# A helical minibinder against a cyanobacterial pentapeptide repeat protein

The target was a pentapeptide repeat-containing protein from Cyanophyceae, possibly a single domain of it. Its binding site lay on loops and combined a hydrophobic, partly aromatic patch with a cluster of polar side chains. All structures and binding outcomes here were predicted from modeled interfaces, and none was measured.

Target sequence: MDANELLKRYENGETKFLEANLNGVNLFGADLIDITLNKADLSNAILIFSYLNRGILNKANLVCTKLNGANLNQASLIDANLHDANLHGATLQGADLRGAVMPDGTIND

Starting binder, 85 residues: MSEEIRNILEEASRVIKEPVKDDPESKDAHQLYKIVSVITNLIENGEKKLGKQSAEYFLKVKKKFGGKYVEVKELVLELIKAIDK

This is the structural model for those sequences.
């Protein structure tokens, strides 16, 4: 699935994209508030300045994902893999990171 | 070129300065500080193309810059030109 397909379906009211293959997609500045991306593959994706407020990304693959300046406030990232993700300038207020692999490879238990 | 880009980014950061908490004008300053900080981080990590895209995003986010932030706009324009060298 590419970024245009995702955004078109999201704009049409679809919010649940379980196990979506979004590897390497460019979602720079995308508005994805309240999206569900459980178990999605977002590895190497570009999410710089994206809005993922209250997003559900449990068990998502976020390896090497660029999340610079992204809004992840109140997002659920339970058991997500953020290894080598860039979170510089991202906000995570109220986010749930239990069991996530953090960018440095440590597990947030 | 690396030195030129570094000097531009340092000057932009100096003009913005990190916002003081609870200042009524700090919301706009905080947003601008965050954007410049992200641009700097991307370029330091070797991501010049994404740094340029983030600089272009900065120019779109604020259609009107307050007087003190006009200098930051000009520095961001210089940054884009320097990256394209």
């Amino acid at each position: 699935m590419d970024a245009n397909e995702l955004l078109k379906r999201y704009e049409n009211g679809e919010t649940k994209f379980l196990e979506a293959n979004l590897n390497g997609v460019n979602l720079f500045g995308a508005d994805l508030i309240d999206i569900t991306l459980n178990k999605a593959d977002l590895s190497n994706a570009i999410l710089i300045f994206s809005y993922l407020n209250r997003g559900i990304l449990n068990k998502a693959n976020l390896v090497c994902t660029k999340l610079n300046g992204a809004n992840l406030n109140q997002a659920s990232l339970i058991d997500a893999n953020l290894h080598d993700a860039n979170l510089h300038g991202a906000t995570l207020q109220g986010a749930d990171l239990r069991g996530a692999v953090m960018p440095d490879g440590t597990i947030n238990d | 070129m690396s030195e030129e880009i570094r000097n531009i980014l340092e000057e932009a950061s100096r003009v913005i300065k990190e916002p003081v908490k609870d200042d009524p004008e700090s919301k706009d300053a905080h947003q601008l500080y965050k954007i410049v900080s992200v641009i700097t981080n991307l370029i330091e990590n070797g991501e010049k193309k994404l740094g340029k895209q983030s600089a272009e995003y900065f120019l779109k986010v604020k259609k009107k810059f307050g007087g003190k932030y006009v200098e930051v706009k000009e520095l961001v324009l210089e940054l884009i030109k320097a990256i394209d060298k």

The target's hydrophobic patch comprised Phe28, Ile46, Ile48 and Phe49, with Tyr51 nearby. Its polar side held Lys66, Asn68, Asn86 and His88, along with Gly69, Gly89 and Thr91. The binder met this surface with helices 2 and 3 and the loop between them. Every change below was in the binder, and each mutant was built on and compared with the working design, the best one so far.

## The aromatic patch and helix 1

The mutant p.Ser54Thr altered a helix 3 serine that only grazed the target's Phe28, Ile48 and Phe49. It was predicted to bind about as tightly as the starting design, which stayed in place. Threonine packed against both phenylalanines, so there seemed to be room for its extra methyl group but little reward.

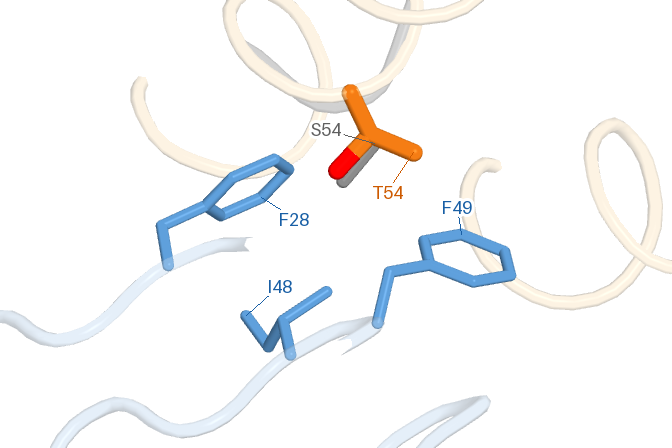
The p.Ser54Thr change beside target Phe28, Ile48 and Phe49, with the old side chain in gray, the new one in orange and target residues in blue. Each close-up shows one of several predicted models, with close polar atoms joined by dashes; the description keeps to bonds found in a majority of the models.

In helix 1, p.Ile16Ala shortened a residue with no steady target contact. This mutant was predicted to bind more tightly and became the working design. Alanine made no steady contact either, so the interface did not explain the gain. Its strong preference for helices may have helped the binder's own fold.

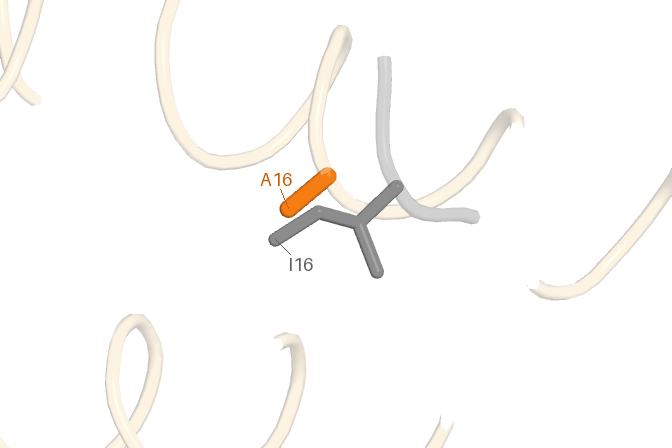
The p.Ile16Ala change, with no target residue close enough to be drawn.

## The polar cluster and its hydrophobic neighbors

The mutant p.Asn41Gln/p.Val76Ala changed Asn41 in helix 2, which hydrogen-bonded to the target's Asn68 and Asn86 and lay against its His88, and Val76 in helix 4, which had no steady target contact. Weaker binding was predicted, and the pair was dropped. Gln41 kept the same partners and Ala76 stayed off the interface, but the binder's Leu42 lost its packing on target Asn68. The longer amide may have nudged helix 2, although the helix 4 change could also have contributed.

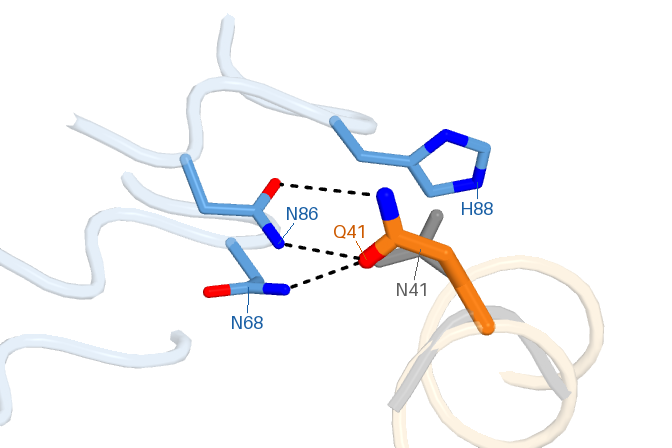
The p.Asn41Gln change with target Asn68, Asn86 and His88.

In p.Ile35Val/p.Asn41Asp, the same asparagine was changed along with Ile35, a helix 2 residue resting on the target's Phe49. The mutant was predicted to bind more weakly and was set aside. Both new residues kept the old contacts, leaving no clear cause. Valine offers less hydrophobic surface, and aspartate brings a charge while giving up the amide's ability to donate hydrogen bonds.

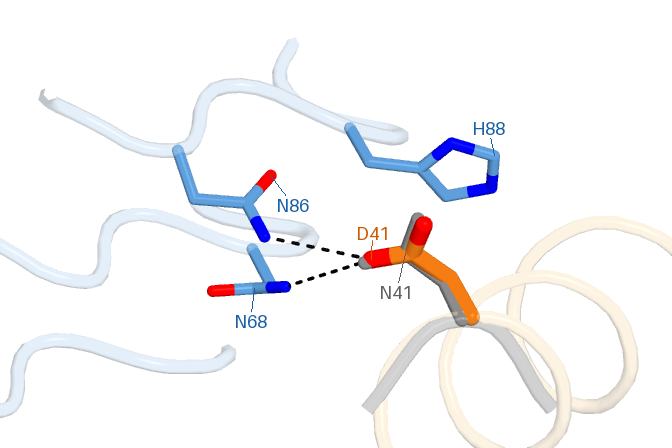
The p.Asn41Asp change with target Asn68, Asn86 and His88.

Both changes in p.Leu50Ala/p.Tyr57Phe lay in helix 3, where Leu50 packed against the target's Ile46, Ile48 and Lys66, and Tyr57 against its Phe28 and Phe49. The prediction was for far weaker binding, so neither was kept. Phe57 retained the aromatic contacts, but Ala50 only brushed Ile48 and Lys66. Lost leucine packing was the likelier cause, and a new hydrogen bond from the binder's Lys34 to the backbone of target Gly89 did not make up the difference.

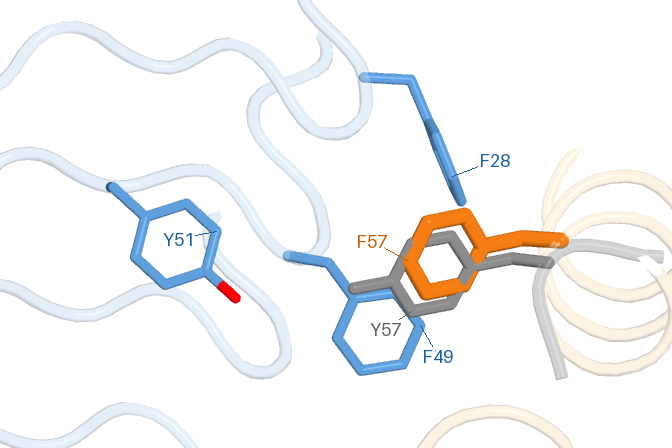
The p.Tyr57Phe change with target Phe28, Phe49 and Tyr51.

In helix 2, p.Lys34Arg/p.Leu42Ala replaced a lysine lying against the target's Gly89 and a leucine packed on its Ile48 and Asn68. This mutant was predicted to bind much more weakly and was discarded. Arg34 stayed on Gly89 and added a hydrogen bond to the backbone of target Gly69. Ala42, however, had no steady contact, and the binder's Asn41 lost its bond to Asn68. The leucine may have both filled space and steadied its polar neighbor.

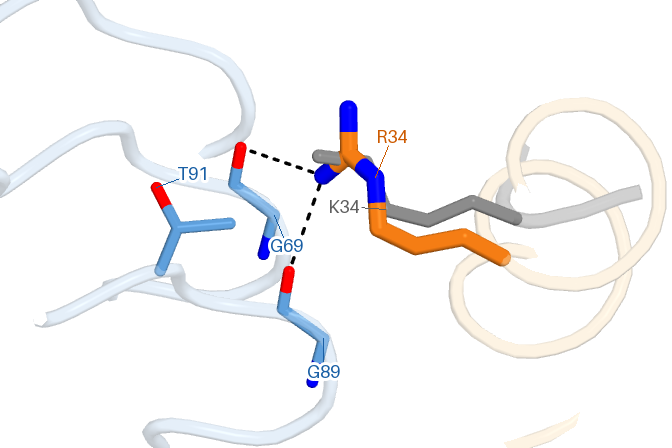
The p.Lys34Arg change with target Gly69, Gly89 and Thr91.

The single change p.Asn41Thr replaced the amide that bonded to the target's Asn68 and Asn86 and rested on its His88. Predicted binding was far weaker, and asparagine stayed. Threonine still touched His88 but made neither hydrogen bond. The binder's Ser37 also lost its backbone bond to His88, and Leu42 came off Asn68. The short, branched side chain apparently could not reach the target's asparagines, which loosened the neighboring contacts.

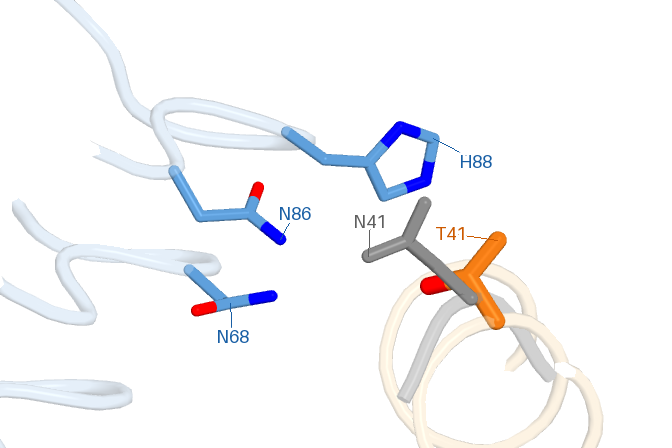
The p.Asn41Thr change with target Asn68, Asn86 and His88.

## Helix 3 and the rim of the interface

The mutant p.Gln53Ala/p.Lys62Ala trimmed two helix 3 residues: Gln53, which lay on the target's Phe28, and Lys62, which had no steady target contact. It was predicted to bind more tightly and took over as the working design, with p.Ile16Ala carried along. Ala53 still packed on Phe28, and Ala62 remained off the interface. The alanines may have favored the helix, but the contacts did not explain the gain, and neither change could be credited alone.

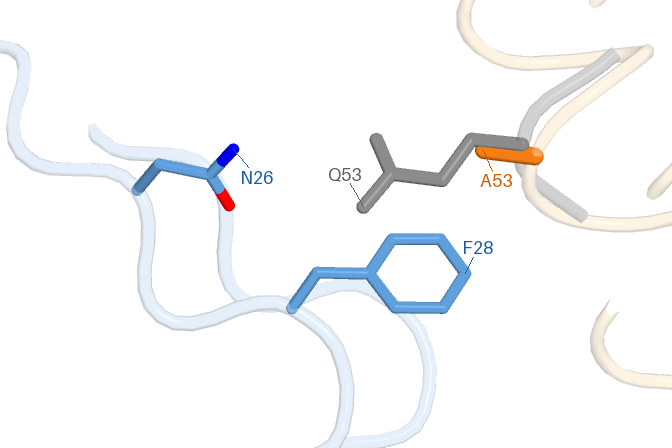
The p.Gln53Ala change with target Asn26 and Phe28.

With p.Ala53Arg, that alanine on the target's Phe28 gave way to a long, charged residue. Predicted binding was essentially unchanged, so alanine stayed. Arginine also packed on Phe28, suggesting that this position could touch the ring with either a small or a long side chain.

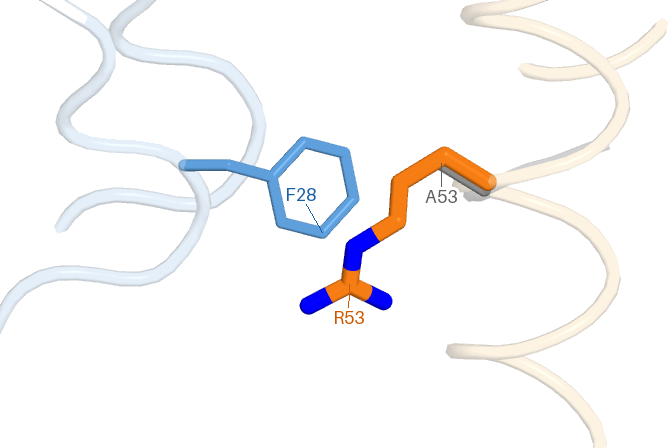
The p.Ala53Arg change with target Phe28.

Made alone, p.Tyr57Phe removed the hydroxyl from the ring that packed on the target's Phe28 and Phe49. The mutant was predicted to bind about equally well and was not adopted. Phenylalanine kept both contacts, so the hydroxyl appeared dispensable. This pointed to p.Leu50Ala as the main cause of the earlier loss with that pair.

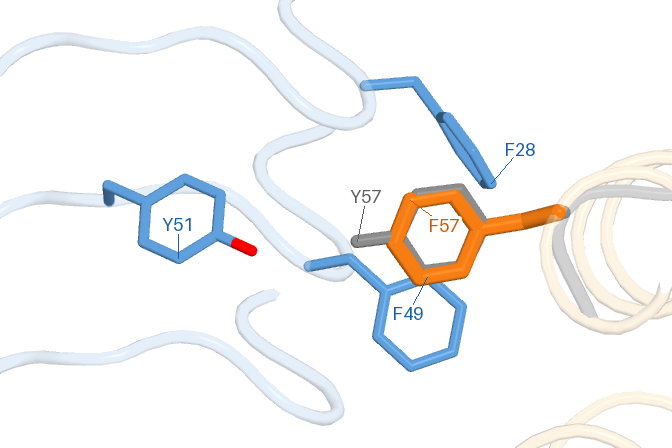
The p.Tyr57Phe change with target Phe28, Phe49 and Tyr51.

The change p.Lys34Arg was also made alone, at the lysine beside the target's Gly89. It made no real difference to predicted binding, and lysine was retained. Arginine lay on Gly89, this time without the bond to Gly69. Either long, basic residue seemed to fit, which implicated p.Leu42Ala in the earlier double mutant.

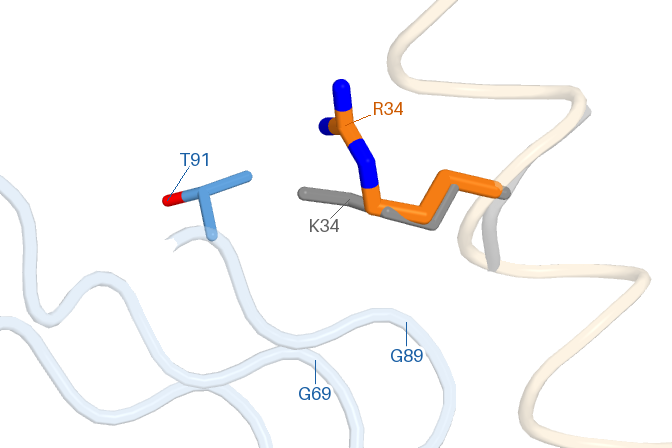
The p.Lys34Arg change with target Gly69, Gly89 and Thr91.

In helix 2, p.Ile43Leu changed a residue without steady target contact. The mutant was predicted to bind much like the working design, which stood. Leucine likewise stayed clear of the target, and its similar size and hydrophobicity probably disturbed little.

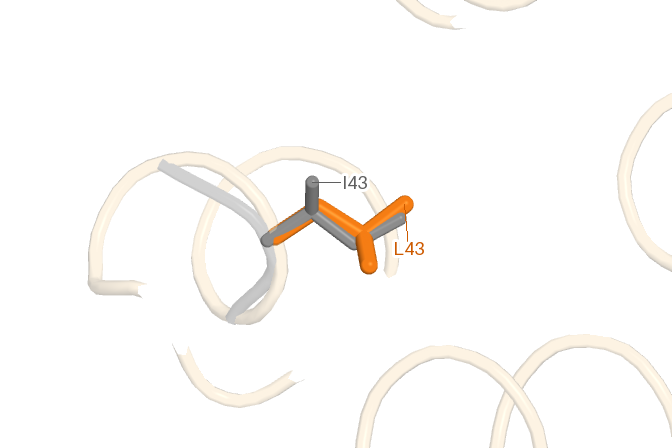
The p.Ile43Leu change, with no target residue near enough to be shown.

## Around the target's Phe49 and across the binder's helices

The mutant p.Ser54Asp/p.Tyr57Phe changed Ser54, which by then packed on the target's Phe49, and Tyr57, which lay on Phe28 and Phe49. It was predicted to bind far more weakly and was rejected. The binder could no longer be placed reliably on the target, so no new contacts could be assigned. Since p.Tyr57Phe alone had been neutral, aspartate was the likely cause, perhaps because a charge is costly to bury against aromatic rings.

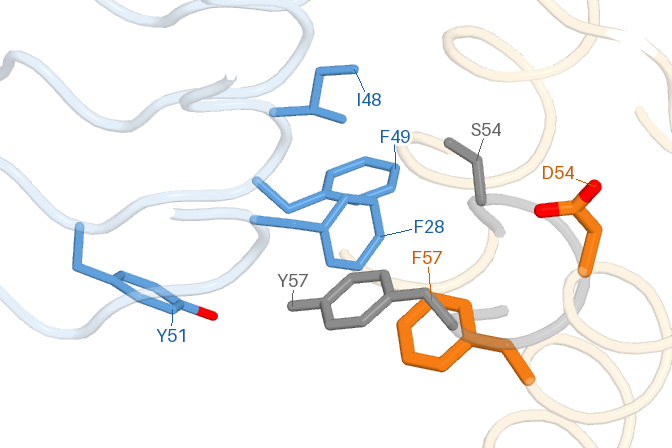
The p.Ser54Asp/p.Tyr57Phe changes with target Phe28, Ile48, Phe49 and Tyr51.

In p.Val38Ser, a helix 2 valine packed against the target's Phe49 and Asn68 became a small polar residue. Much weaker binding was predicted, and valine stayed. The modeled complex had no dependable arrangement. Valine had sat where the hydrophobic patch met the polar cluster, and serine probably left that junction underfilled.

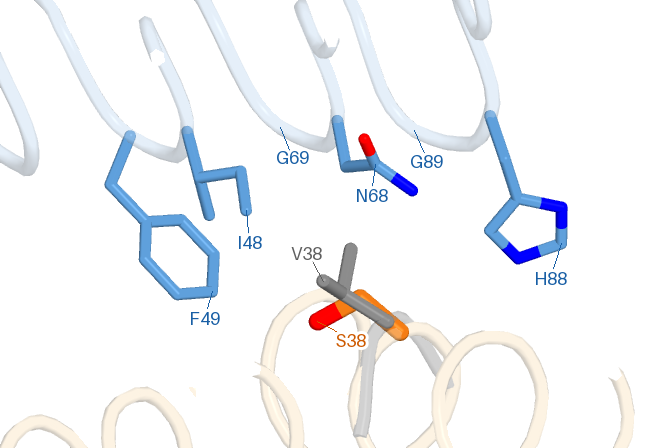
The p.Val38Ser change, laid onto the earlier design's pose, with target Ile48, Phe49, Asn68 and His88.

The mutant p.Glu18Lys/p.Lys48Arg altered the binder's Glu18 in helix 1 and Lys48 in helix 3, neither in steady contact with the target. Predicted binding held about level, and the pair was not carried forward. The new residues also stayed off the interface, probably explaining why even a charge reversal was tolerated.

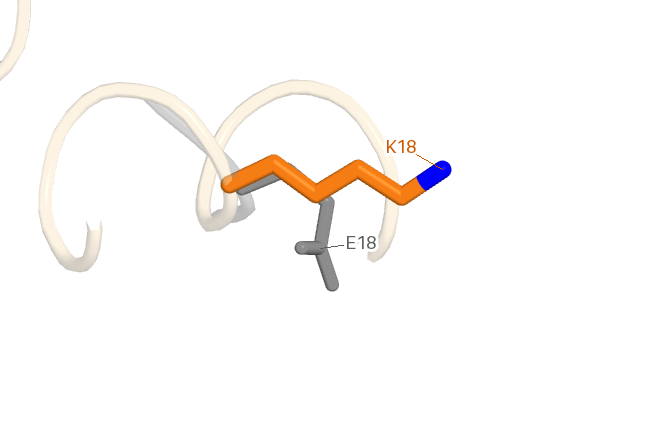
The p.Glu18Lys change, with no target residue within drawing range.

In helix 2, p.Ser37Thr/p.Asn41Gln changed Ser37, which hydrogen-bonded to the target's His88 through backbone and side chain, and Asn41, the partner of its Asn68, Asn86 and His88. This mutant was predicted to bind more weakly and was dropped. Both positions kept their contacts, and the binder's Tyr57 gained a hydrogen bond to target Tyr51, but Leu42 again came off Asn68. That loss in both Gln41 mutants suggested that glutamine was too long, though it was never tested alone.

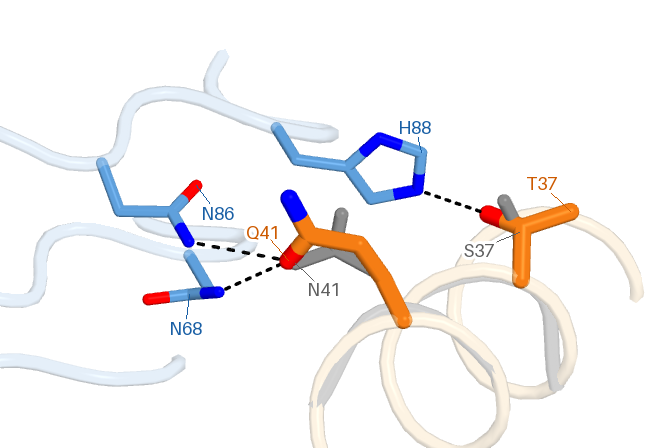
The p.Ser37Thr/p.Asn41Gln changes with target Asn68, Asn86 and His88.

The mutant p.Asn41Ile/p.Tyr57Arg replaced both the amide bonded to the target's Asn68 and Asn86 and the ring lying on its Phe28 and Phe49. Binding was predicted to be far weaker, and the working design remained. No trustworthy placement emerged. Isoleucine cannot form side-chain hydrogen bonds, and arginine put a charge in place of an aromatic ring, so either or both could have been responsible.

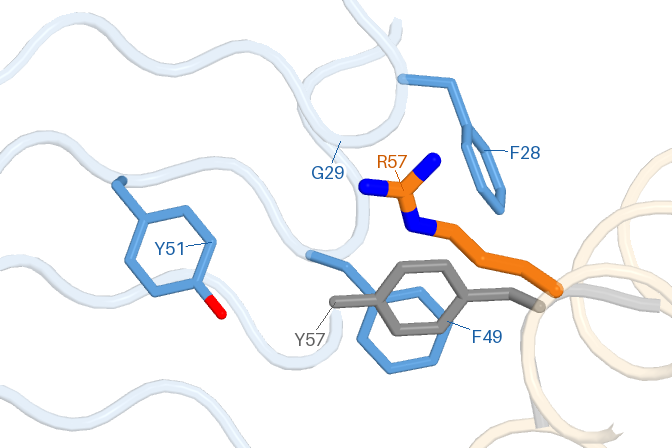
The p.Tyr57Arg change, laid onto the earlier design's pose, with target Phe28, Gly29, Phe49 and Tyr51.

In p.Ile35Val/p.Ser54Gly, two residues packed on the target's Phe49 were made smaller. The mutant was predicted to bind more weakly and was not kept. Val35 still touched Phe49, whereas Gly54 only skimmed Phe28 and Phe49. Thinner packing or glycine's tendency to loosen a helix could have mattered, but the two changes were not separated.

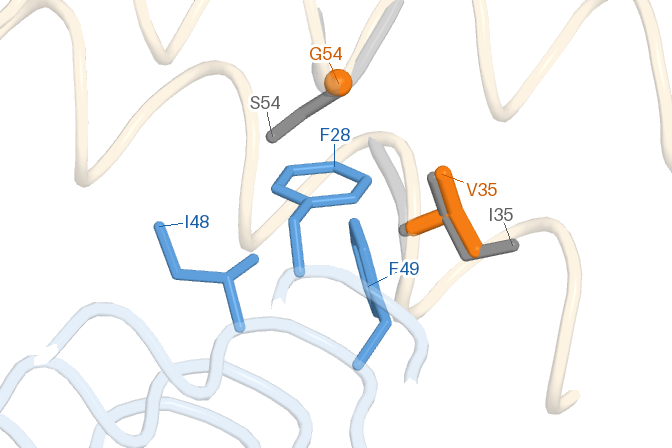
The p.Ile35Val/p.Ser54Gly changes with target Phe28, Ile48 and Phe49.

## The resulting design

The best design overall carried p.Ile16Ala/p.Gln53Ala/p.Lys62Ala. It was predicted to bind far more tightly than the starting binder, with a confidently modeled interface. Of the changed positions only 53 touched the target, so the gain may have come largely through the binder's own structure.

Final binder: MSEEIRNILEEASRVAKEPVKDDPESKDAHQLYKIVSVITNLIENGEKKLGKASAEYFLKVAKKFGGKYVEVKELVLELIKAIDK

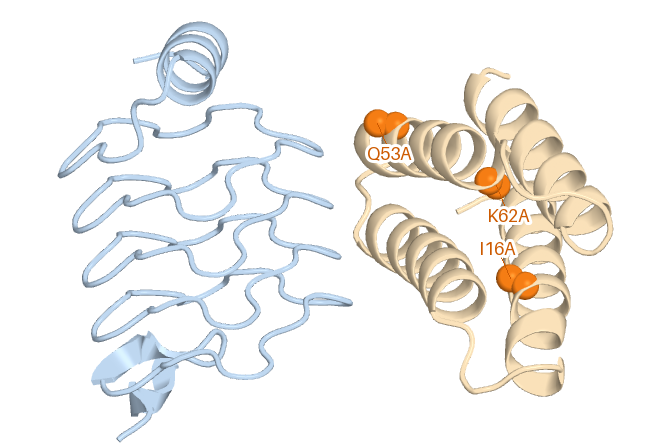
The whole final complex, with the target in pale blue, the binder in pale orange and the side chains that differ from the start as orange spheres.

## What this target wants from a binder

On the hydrophobic patch, the predictions favored the binder's Val38 against target Phe49 and Asn68, Leu42 against Ile48 and Asn68, and Leu50 against Ile46, Ile48 and Lys66. Either tyrosine or phenylalanine at binder position 57 suited the target's Phe28 and Phe49. Serine or threonine fitted at position 54, and Ile35 was the safer choice over valine, though that change was never isolated.

At the polar cluster, they favored the binder's Asn41, bridging target Asn68 and Asn86, with Ser37 bonded to target His88. Every mutant that replaced Asn41 was predicted to bind more weakly, although only threonine was tried alone. The binder's Glu47 formed a salt bridge with target Lys66 in the starting and final designs, but its value went untested.

Binder positions 34 and 53 allowed some choice, and alanines at 16, 53 and 62 accompanied the predicted gains. The predictions argued against shrinking the hydrophobic side chains at 38, 42 and 50, putting a negative charge at 54, or altering the length or chemistry of the amide at 41.